The target is the UPF0213 protein LSEI_1587 from Lacticaseibacillus paracasei.

Target sequence: MATKTYYFYVLLCADGSFYGGFTDDVKARVATHNAGKGAKYTAQRLPVRLLYHQAFADKHDALSAEWHFKHQTRHRKEVFLEDHQVEWR

Starting minibinder sequence: HLSPVERFIRLREQLDDLFPAVAGNGSAVFRAGREAKENGADPMEAMANFLDDPRNAEETAAARREAERNPDSPVGRFLLMLFDWVALSNEIPD

Computed backbone of the complex, before any changes:
């Protein structure tokens, strides 16, 4: 019986922008981003800081969370973070 | 029948499942995916970034031709799904 946890996560980049992602290992993925090997977007905006992550048992749900975060305006992303008690300023 | 978010999820799941079988392909887009995986990065995001970079236009065009010539091959199927997934990923409400 295999149980695996999937994560949606949000980073704060050095220029104040948000990066939404999907991973099965948040700690490793954040370290990879800060090493400049995570994504072109974040590599140009280092350092990054983990703002938020959410665990899901179902990969579908984690990917859905990622999509909905990424496909909304900056204002709505800010509201999402505030609703989850996340300090991003 | 499937909403854009449902297509995005389904394509990503299928790409993740198929990638190990096609990751050894010698083209530049697959090399980007392999290098990302080796570095603990997201191979699908790396391949999407490769395809969206205008400096890789020749390689992207070659990948598209390969997929069109061999749509039923594992590599061709992967590339067609990847192009669709990238297009869905690039739909931004802003």
């Amino acid at each position: 019986m295999a149980t695996k946890t999937y994560y949606f996560y949000v980073l704060l980049c050095a220029d104040g922008s948000f990066y939404g992602g999907f991973t099965d290992d948040v700690k490793a993925r954040v370290a990879t981003h800060n090493a400049g090997k995570g994504a072109k977007y974040t590599a140009q905006r280092l350092p990054v800081r983990l703002l938020y992550h959410q665990a899901f048992a179902d990969k579908h749900d984690a990917l859905s969370a990622e999509w909905h975060f990424k496909h909304q305006t900056r204002h709505r992303k800010e509201v999402f973070l505030e609703d989850h008690q996340v300090e991003w300023r | 029948h499937l909403s854009p978010v449902e297509r995005f999820i389904r394509l990503r799941e299928q790409l993740d499942d198929l990638f190990p079988a096609v990751a050894g392909n010698g083209s530049a887009v697959f090399r980007a995916g392999r290098e990302a995986k080796e570095n603990g990065a997201d191979p699908m995001e790396a391949m999407a970034n490769f395809l969206d970079d205008p400096r890789n236009a020749e390689e992207t065009a070659a990948a598209r031709r390969e997929a069109e010539r061999n749509p039923d091959s594992p590599v061709g199927r992967f590339l067609l799904m990847l192009f669709d997934w990238v297009a869905l990923s690039n739909e931004i409400p802003d």

All structures and outcomes described here come from computational prediction, and none rests on a binding measurement.

The N39D variant is far inferior to the starting design by the score. Binder Asn39, in helix 2, lies against target Lys37 and forms a backbone hydrogen bond with target Thr32. Aspartate is almost the same size but carries a negative charge, and with it the binder can no longer be placed reliably. The site may tolerate that charge poorly, although the contacts do not show why. The starting design remains the parent, the best design so far and the basis for the next variant.

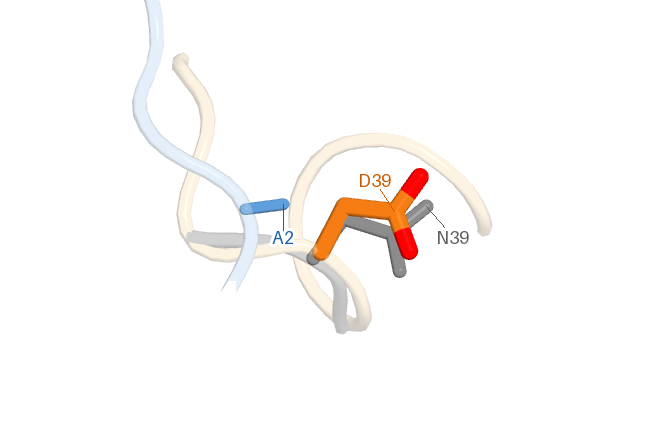
N39D near target Ala2, with the parent overlaid on the new pose, the old side chain in gray, the new one in orange and the target residue in blue. In every panel, a dashed line is a polar contact in that particular model; the text goes by what most predictions agree on, which may be fewer bonds.

F8M is computed to be neutral. Methionine rests against target Trp67, as binder Phe8 does from helix 1, which suggests that a flexible nonpolar chain can stand in for the ring. The pose shifts, and binder Glu13 gains packing and a hydrogen bond to the backbone of target His60 while approaching the like-charged target Asp58. The mutation is not kept.

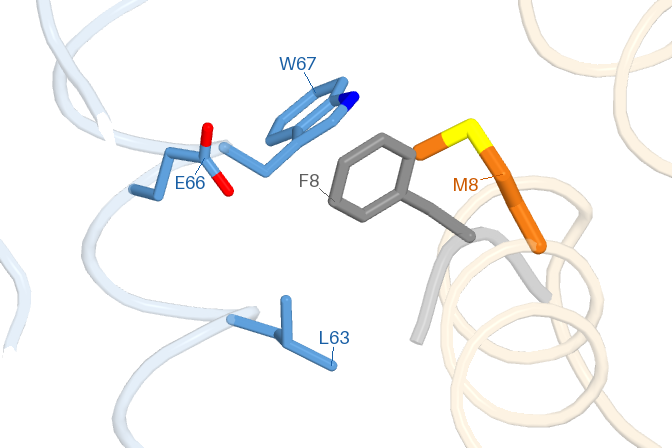
F8M with target Leu63, Glu66 and Trp67.

P4F+V5Y+A41Q underperforms the parent by a wide margin in silico. Binder Pro4 and Val5 both sit against target Trp67, while binder Ala41, in a loop, only grazes target Arg29, Thr32, Lys37 and Gly38. All three replacements are larger, and no dependable complex is predicted. Crowding is a plausible cause, but it cannot be traced to any one mutation.

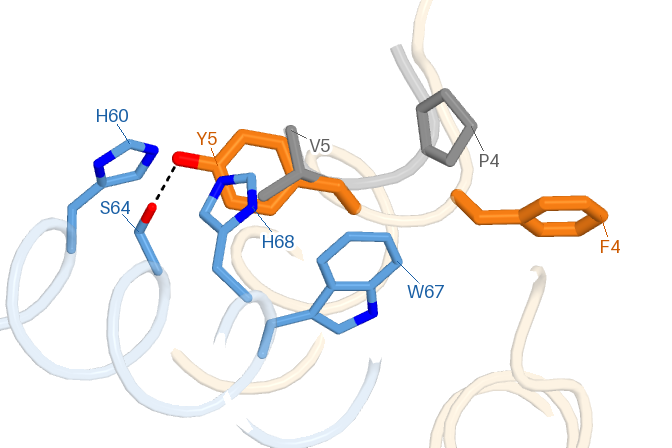
P4F and V5Y with target His60, Ser64, Trp67 and His68.

F8K+I9S+P93L is expected to hurt severely. In the parent, Phe8 contacts target Trp67 and Ile9 fits against target His60, Leu63 and Ser64, whereas Pro93 has no consistent partner. The variant has no well-defined binding mode. Exchanging adjacent hydrophobic side chains for a charged one and a small polar one probably strips helix 1 of packing surface, though this variant does not separate the three mutations.

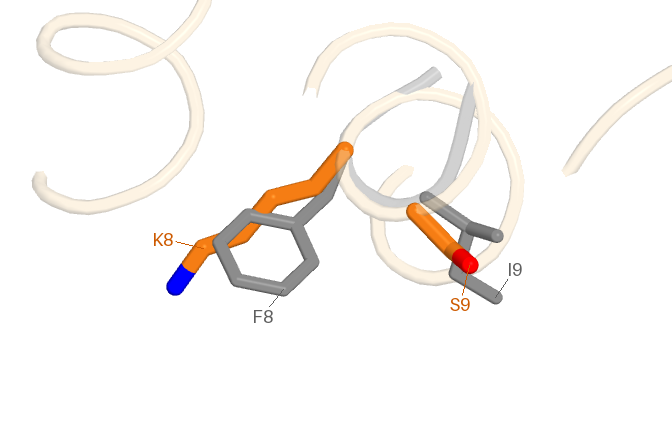
F8K and I9S, with the parent overlaid on the new pose and no target residue near enough to draw.

P93L alone is level with the parent by the score and is not retained. Binder Leu93 reaches target Lys70, and binder Asp16, Glu91 and Asp94 gain packing against target Lys59, His71 and Ser17, respectively, without a net benefit. Since the leucine is tolerated by itself, the preceding loss more likely stems from F8K, I9S or both.

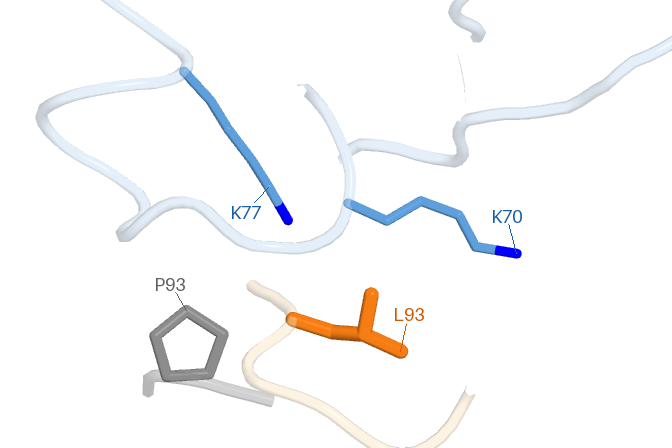
P93L with target Lys70 and Lys77, the parent overlaid on the new pose.

V5P+F8Y outperforms the parent in silico. Both binder positions keep their contact with target Trp67, and Tyr8 adds a hydrogen bond to target Glu66. Tyrosine appears to suit this site because it keeps an aromatic ring beside the tryptophan while offering a hydroxyl to the carboxylate. Proline, for its part, is often tolerated in the first turn of a helix. Their separate contributions are unknown, and both pass into the new parent.

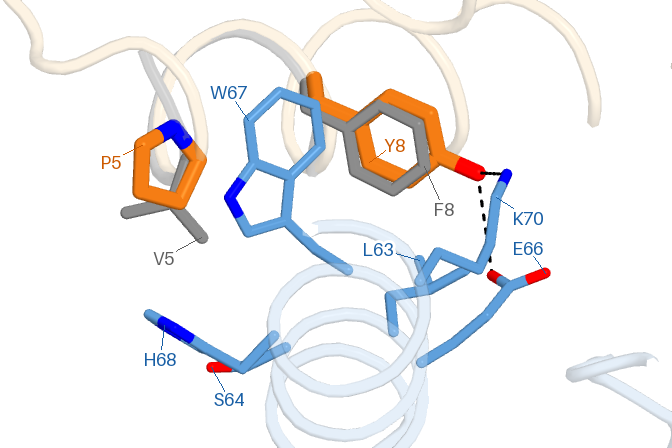
V5P+F8Y with target Leu63, Ser64, Glu66, Trp67, His68 and Lys70.

D42E+P93Y is computed to be unfavorable. Binder Asp42 only brushes target Phe22 and Arg29; the longer glutamate forms a salt bridge with that arginine but also nears the acidic target Asp24. At binder position 93, proline's contact with target His71 gives way to a tyrosine that hydrogen-bonds to target Tyr19 and Lys70 and packs against both and target Tyr41. The binder shifts, however, so that its Asn39 leaves target Thr32 and Lys37 and its Gly40 loses a backbone hydrogen bond to target Arg29. These losses may outweigh the gains, and the parent stands.

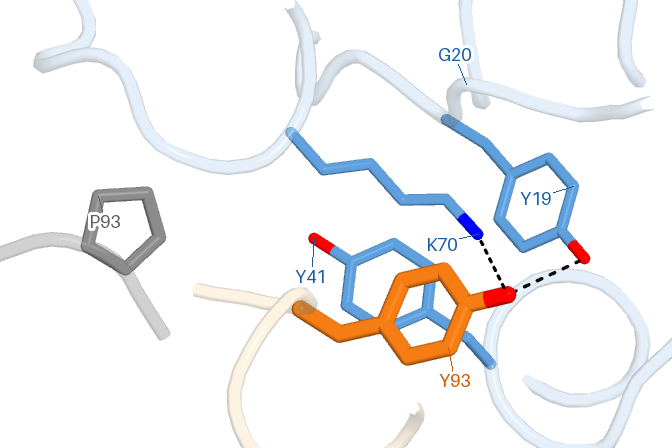
P93Y with target Tyr19, Gly20, Tyr41 and Lys70, the parent overlaid on the new pose.

By the score, P4L+D53Y is inferior to the parent. Binder Leu4 preserves the contact with target Trp67, and binder Tyr53 packs and hydrogen-bonds with target Lys40, which the aspartate scarcely reaches. Binder Ile92 and Pro93 also gain packing around target Lys70. In helix 1, though, Tyr8 loses its hydrogen bond to target Glu66 and Arg12 leaves target Phe22. This may account for the decline, but the responsible mutation is unresolved.

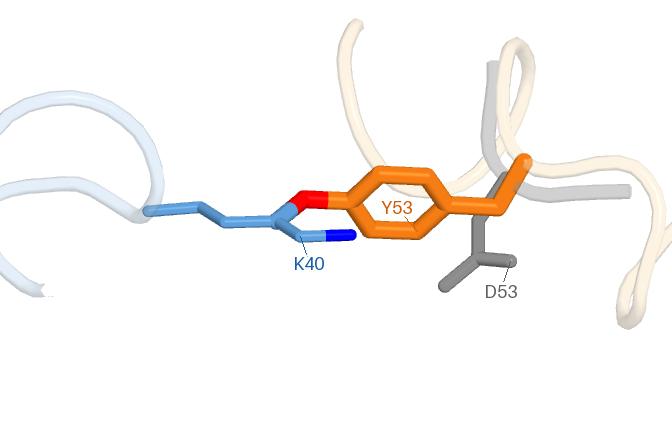
D53Y with target Lys40.

Y8V+E45L is computed to be strongly unfavorable. It removes the binder tyrosine that engages target Glu66 and Trp67, together with the helix 3 glutamate that packs and hydrogen-bonds with target Tyr19. Neither aliphatic replacement can form a side-chain hydrogen bond, and the placement of the binder becomes uncertain. Either loss, or both, could be responsible.

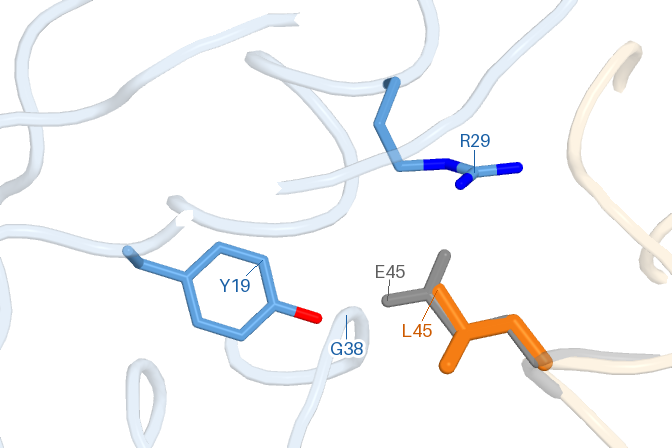
E45L with target Tyr19, Arg29 and Gly38, the parent overlaid on the new pose.

A41Y is expected to hurt. Binder Ala41 nestles against target Gly38, whereas the tyrosine lies against target Ala28. Binder Asn39 and Gly40 lose their backbone hydrogen bonds to target Thr32 and Arg29, and the packing against target Lys37 also disappears. A new salt bridge from binder Glu45 to target Arg29 does not compensate. A small side chain probably allows this loop to approach closely enough to make its backbone contacts, and alanine stays.

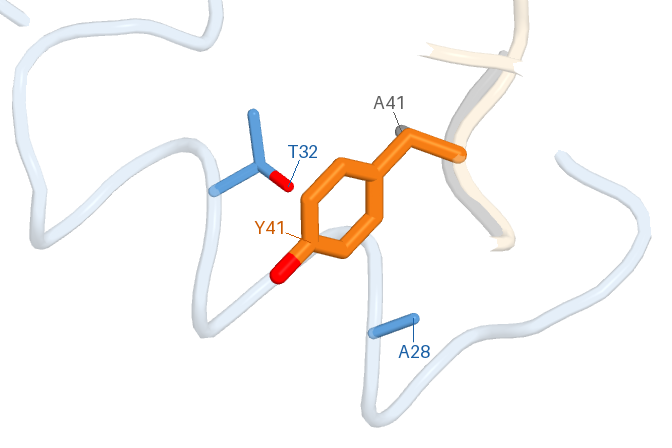
A41Y with target Ala28 and Thr32, the parent overlaid on the new pose.

I9V is superior by the score and is carried forward. Valine touches the same target residues as isoleucine, namely His60, Leu63 and Ser64, while binder Arg12 loses its packing against target Phe22. The smaller branched side chain may fit more comfortably against the target helix, but the contacts alone do not explain the gain.

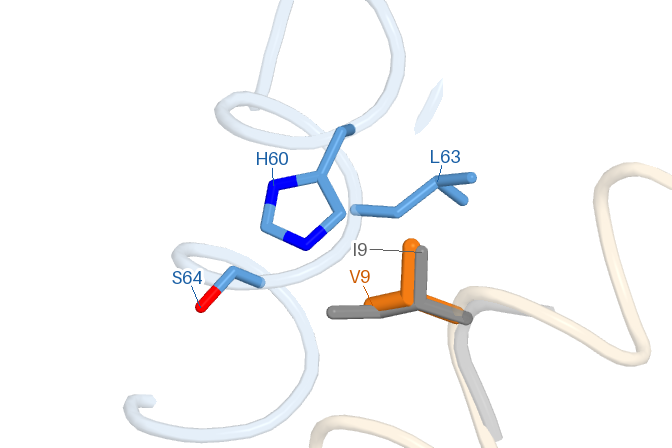
I9V with target His60, Leu63 and Ser64.

P4I slightly outperforms the parent in silico. Isoleucine, like proline, rests on target Trp67, and binder Glu13 picks up packing against target His60. The branched hydrophobic chain may cover the indole ring a little better, although so small a difference supports little interpretation. The parent now carries P4I+V5P+F8Y+I9V.

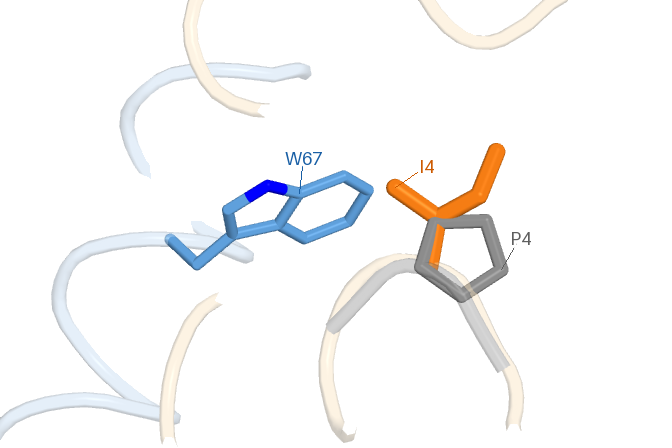
P4I with target Trp67.

P5F+Y8V+V9L is markedly inferior by the score, and no trustworthy pose emerges. In the parent, Pro5 lies against target Trp67 and His68, Tyr8 against target Trp67, and Val9 against target His60, Leu63 and Ser64. The variant enlarges the two compact side chains and shrinks the aromatic one. This likely spoils the fit of helix 1 to the target helix, with the share of each mutation unknown.

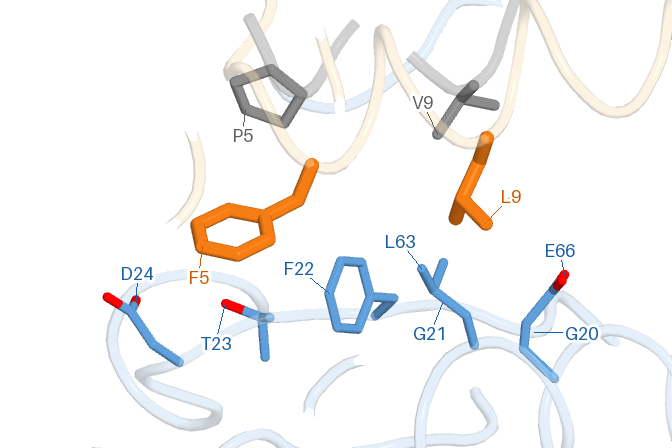
P5F and V9L with target residues including Phe22, Leu63 and Glu66, the parent overlaid on the new pose.

E91A+P93D is expected to make little difference and is not adopted. Binder Glu91 has a backbone hydrogen bond to target His71, which alanine hardly touches. Binder Asp93 keeps the proline's packing on that histidine, extends it to target Gln72 and hydrogen-bonds to the backbone of both. Binder Asp94 and Ala41 gain backbone hydrogen bonds to target Thr73 and Arg29, but binder Glu13 leaves target His60 and binder Asp16 loses packing on target Lys59. The gains and losses appear to cancel.

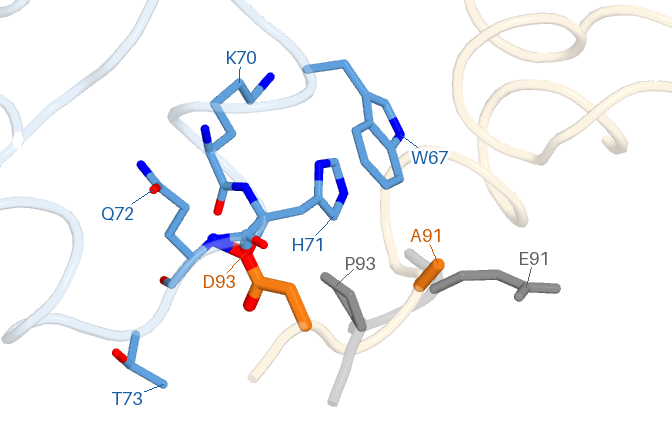
E91A+P93D with target Trp67, Lys70, His71, Gln72 and Thr73.

In silico, R55T underperforms the parent. Binder Arg55 sits near the like-charged target Lys40, and threonine makes no lasting target contact, so the mutation removes an apparent repulsion. Elsewhere, binder Asp42 gains a salt bridge with target Arg29 and binder Tyr8 gains packing on target Glu66, while binder Glu13 moves away from target His60 and Asp58. These mixed changes offer no clear explanation, and the arginine is kept.

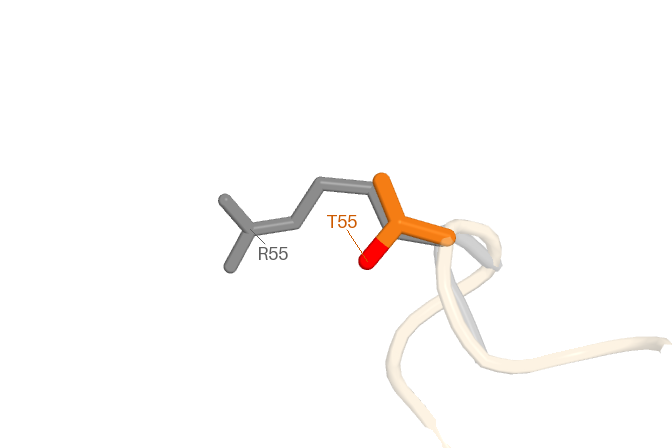
R55T, with the parent overlaid on the new pose and no target residue within drawing distance.

E45L on its own is computed to be highly unfavorable. Binder Glu45 packs and hydrogen-bonds with target Tyr19, and with leucine in its place the prediction settles on no convincing complex. A polar partner for the tyrosine therefore seems important. The mutation could also suffice to explain the Y8V+E45L result, although that does not show Y8V to be harmless.

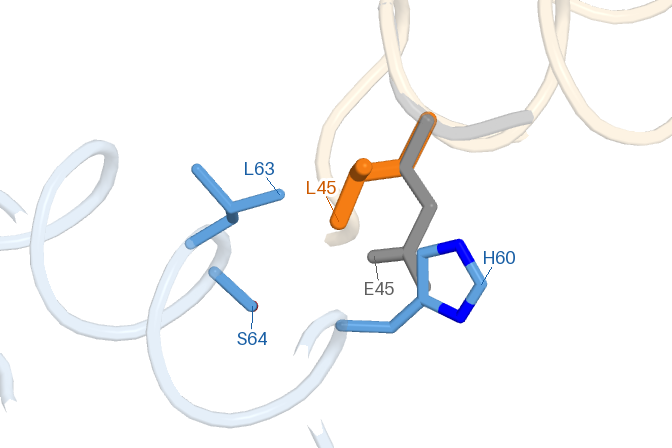
E45L with target His60, Leu63 and Ser64, the parent overlaid on the new pose.

I4P+N49D+S89L is far superior to the parent by the score, and all three mutations are kept. Binder position 4 returns to proline and still contacts target Trp67. In helix 3, where Asn49 has no stable partner, Asp49 lies against target Lys40 and hydrogen-bonds to its backbone. In helix 5, Leu89 keeps the serine's backbone hydrogen bond to target His71 and adds packing against target Lys70. A carboxylate is well suited to accept a backbone hydrogen bond near a positive charge, and leucine can cover the aliphatic stem of a lysine.

Elsewhere, binder Leu88 gains a backbone hydrogen bond to target His71, and binder Glu45 forms a salt bridge with target Lys70 while nearing the like-charged target Glu66. Binder Glu13 withdraws from target His60 and Asp58. The improvement plausibly reflects better engagement of the two target lysines, but no single mutation can be credited.

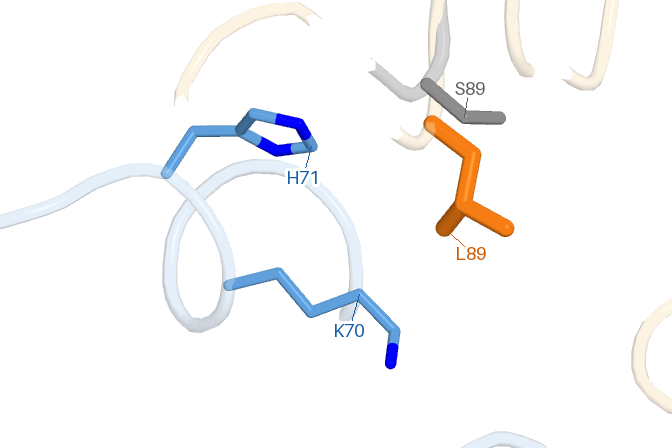
S89L with target Lys70 and His71.

This last variant is the best overall. It differs from the starting design by V5P+F8Y+I9V+N49D+S89L, greatly outperforms it in silico and has a confidently predicted interface.

Final binder sequence: HLSPPERYVRLREQLDDLFPAVAGNGSAVFRAGREAKENGADPMEAMADFLDDPRNAEETAAARREAERNPDSPVGRFLLMLFDWVALLNEIPD

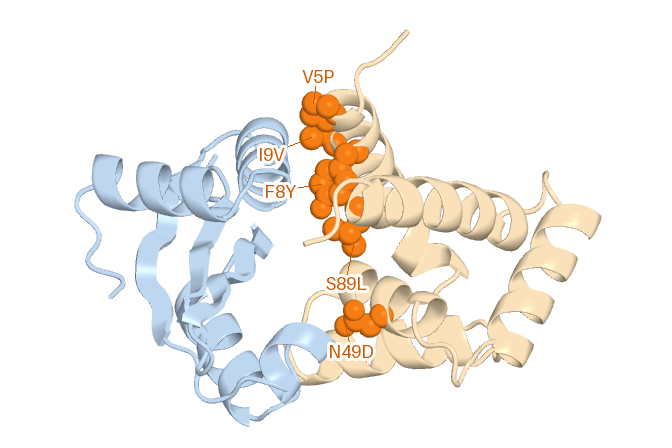
The whole final complex, with the target in pale blue, the binder in pale orange and the side chains that differ from the start as orange spheres.

The predictions favor a binder whose helix 1 closely matches the target helix around Trp67. That means proline or isoleucine at binder position 4, proline at 5 together with a tyrosine at 8 that can reach target Glu66, and a compact valine at 9 against target His60, Leu63 and Ser64. Binder Arg12, against target Phe22 and Leu63, and binder Asp16, paired with target Lys59, complete this face, though neither is varied here.

Beyond helix 1, the predictions favor asparagine over aspartate at binder position 39, a small residue at 41, and glutamate at 45 to meet target Tyr19 and Lys70. Aspartate at 49 and leucine at 89, facing target Lys40 and Lys70, are favored in combination, and arginine is preferred to threonine at 55. The changes tried at 91 and 93 bring no computed advantage. The patterns to avoid are combined mutations that add bulk to helix 1 or strip its nonpolar face, a hydrophobic replacement for Glu45, and new contacts that come at the expense of the backbone hydrogen bonds of binder Asn39 and Gly40.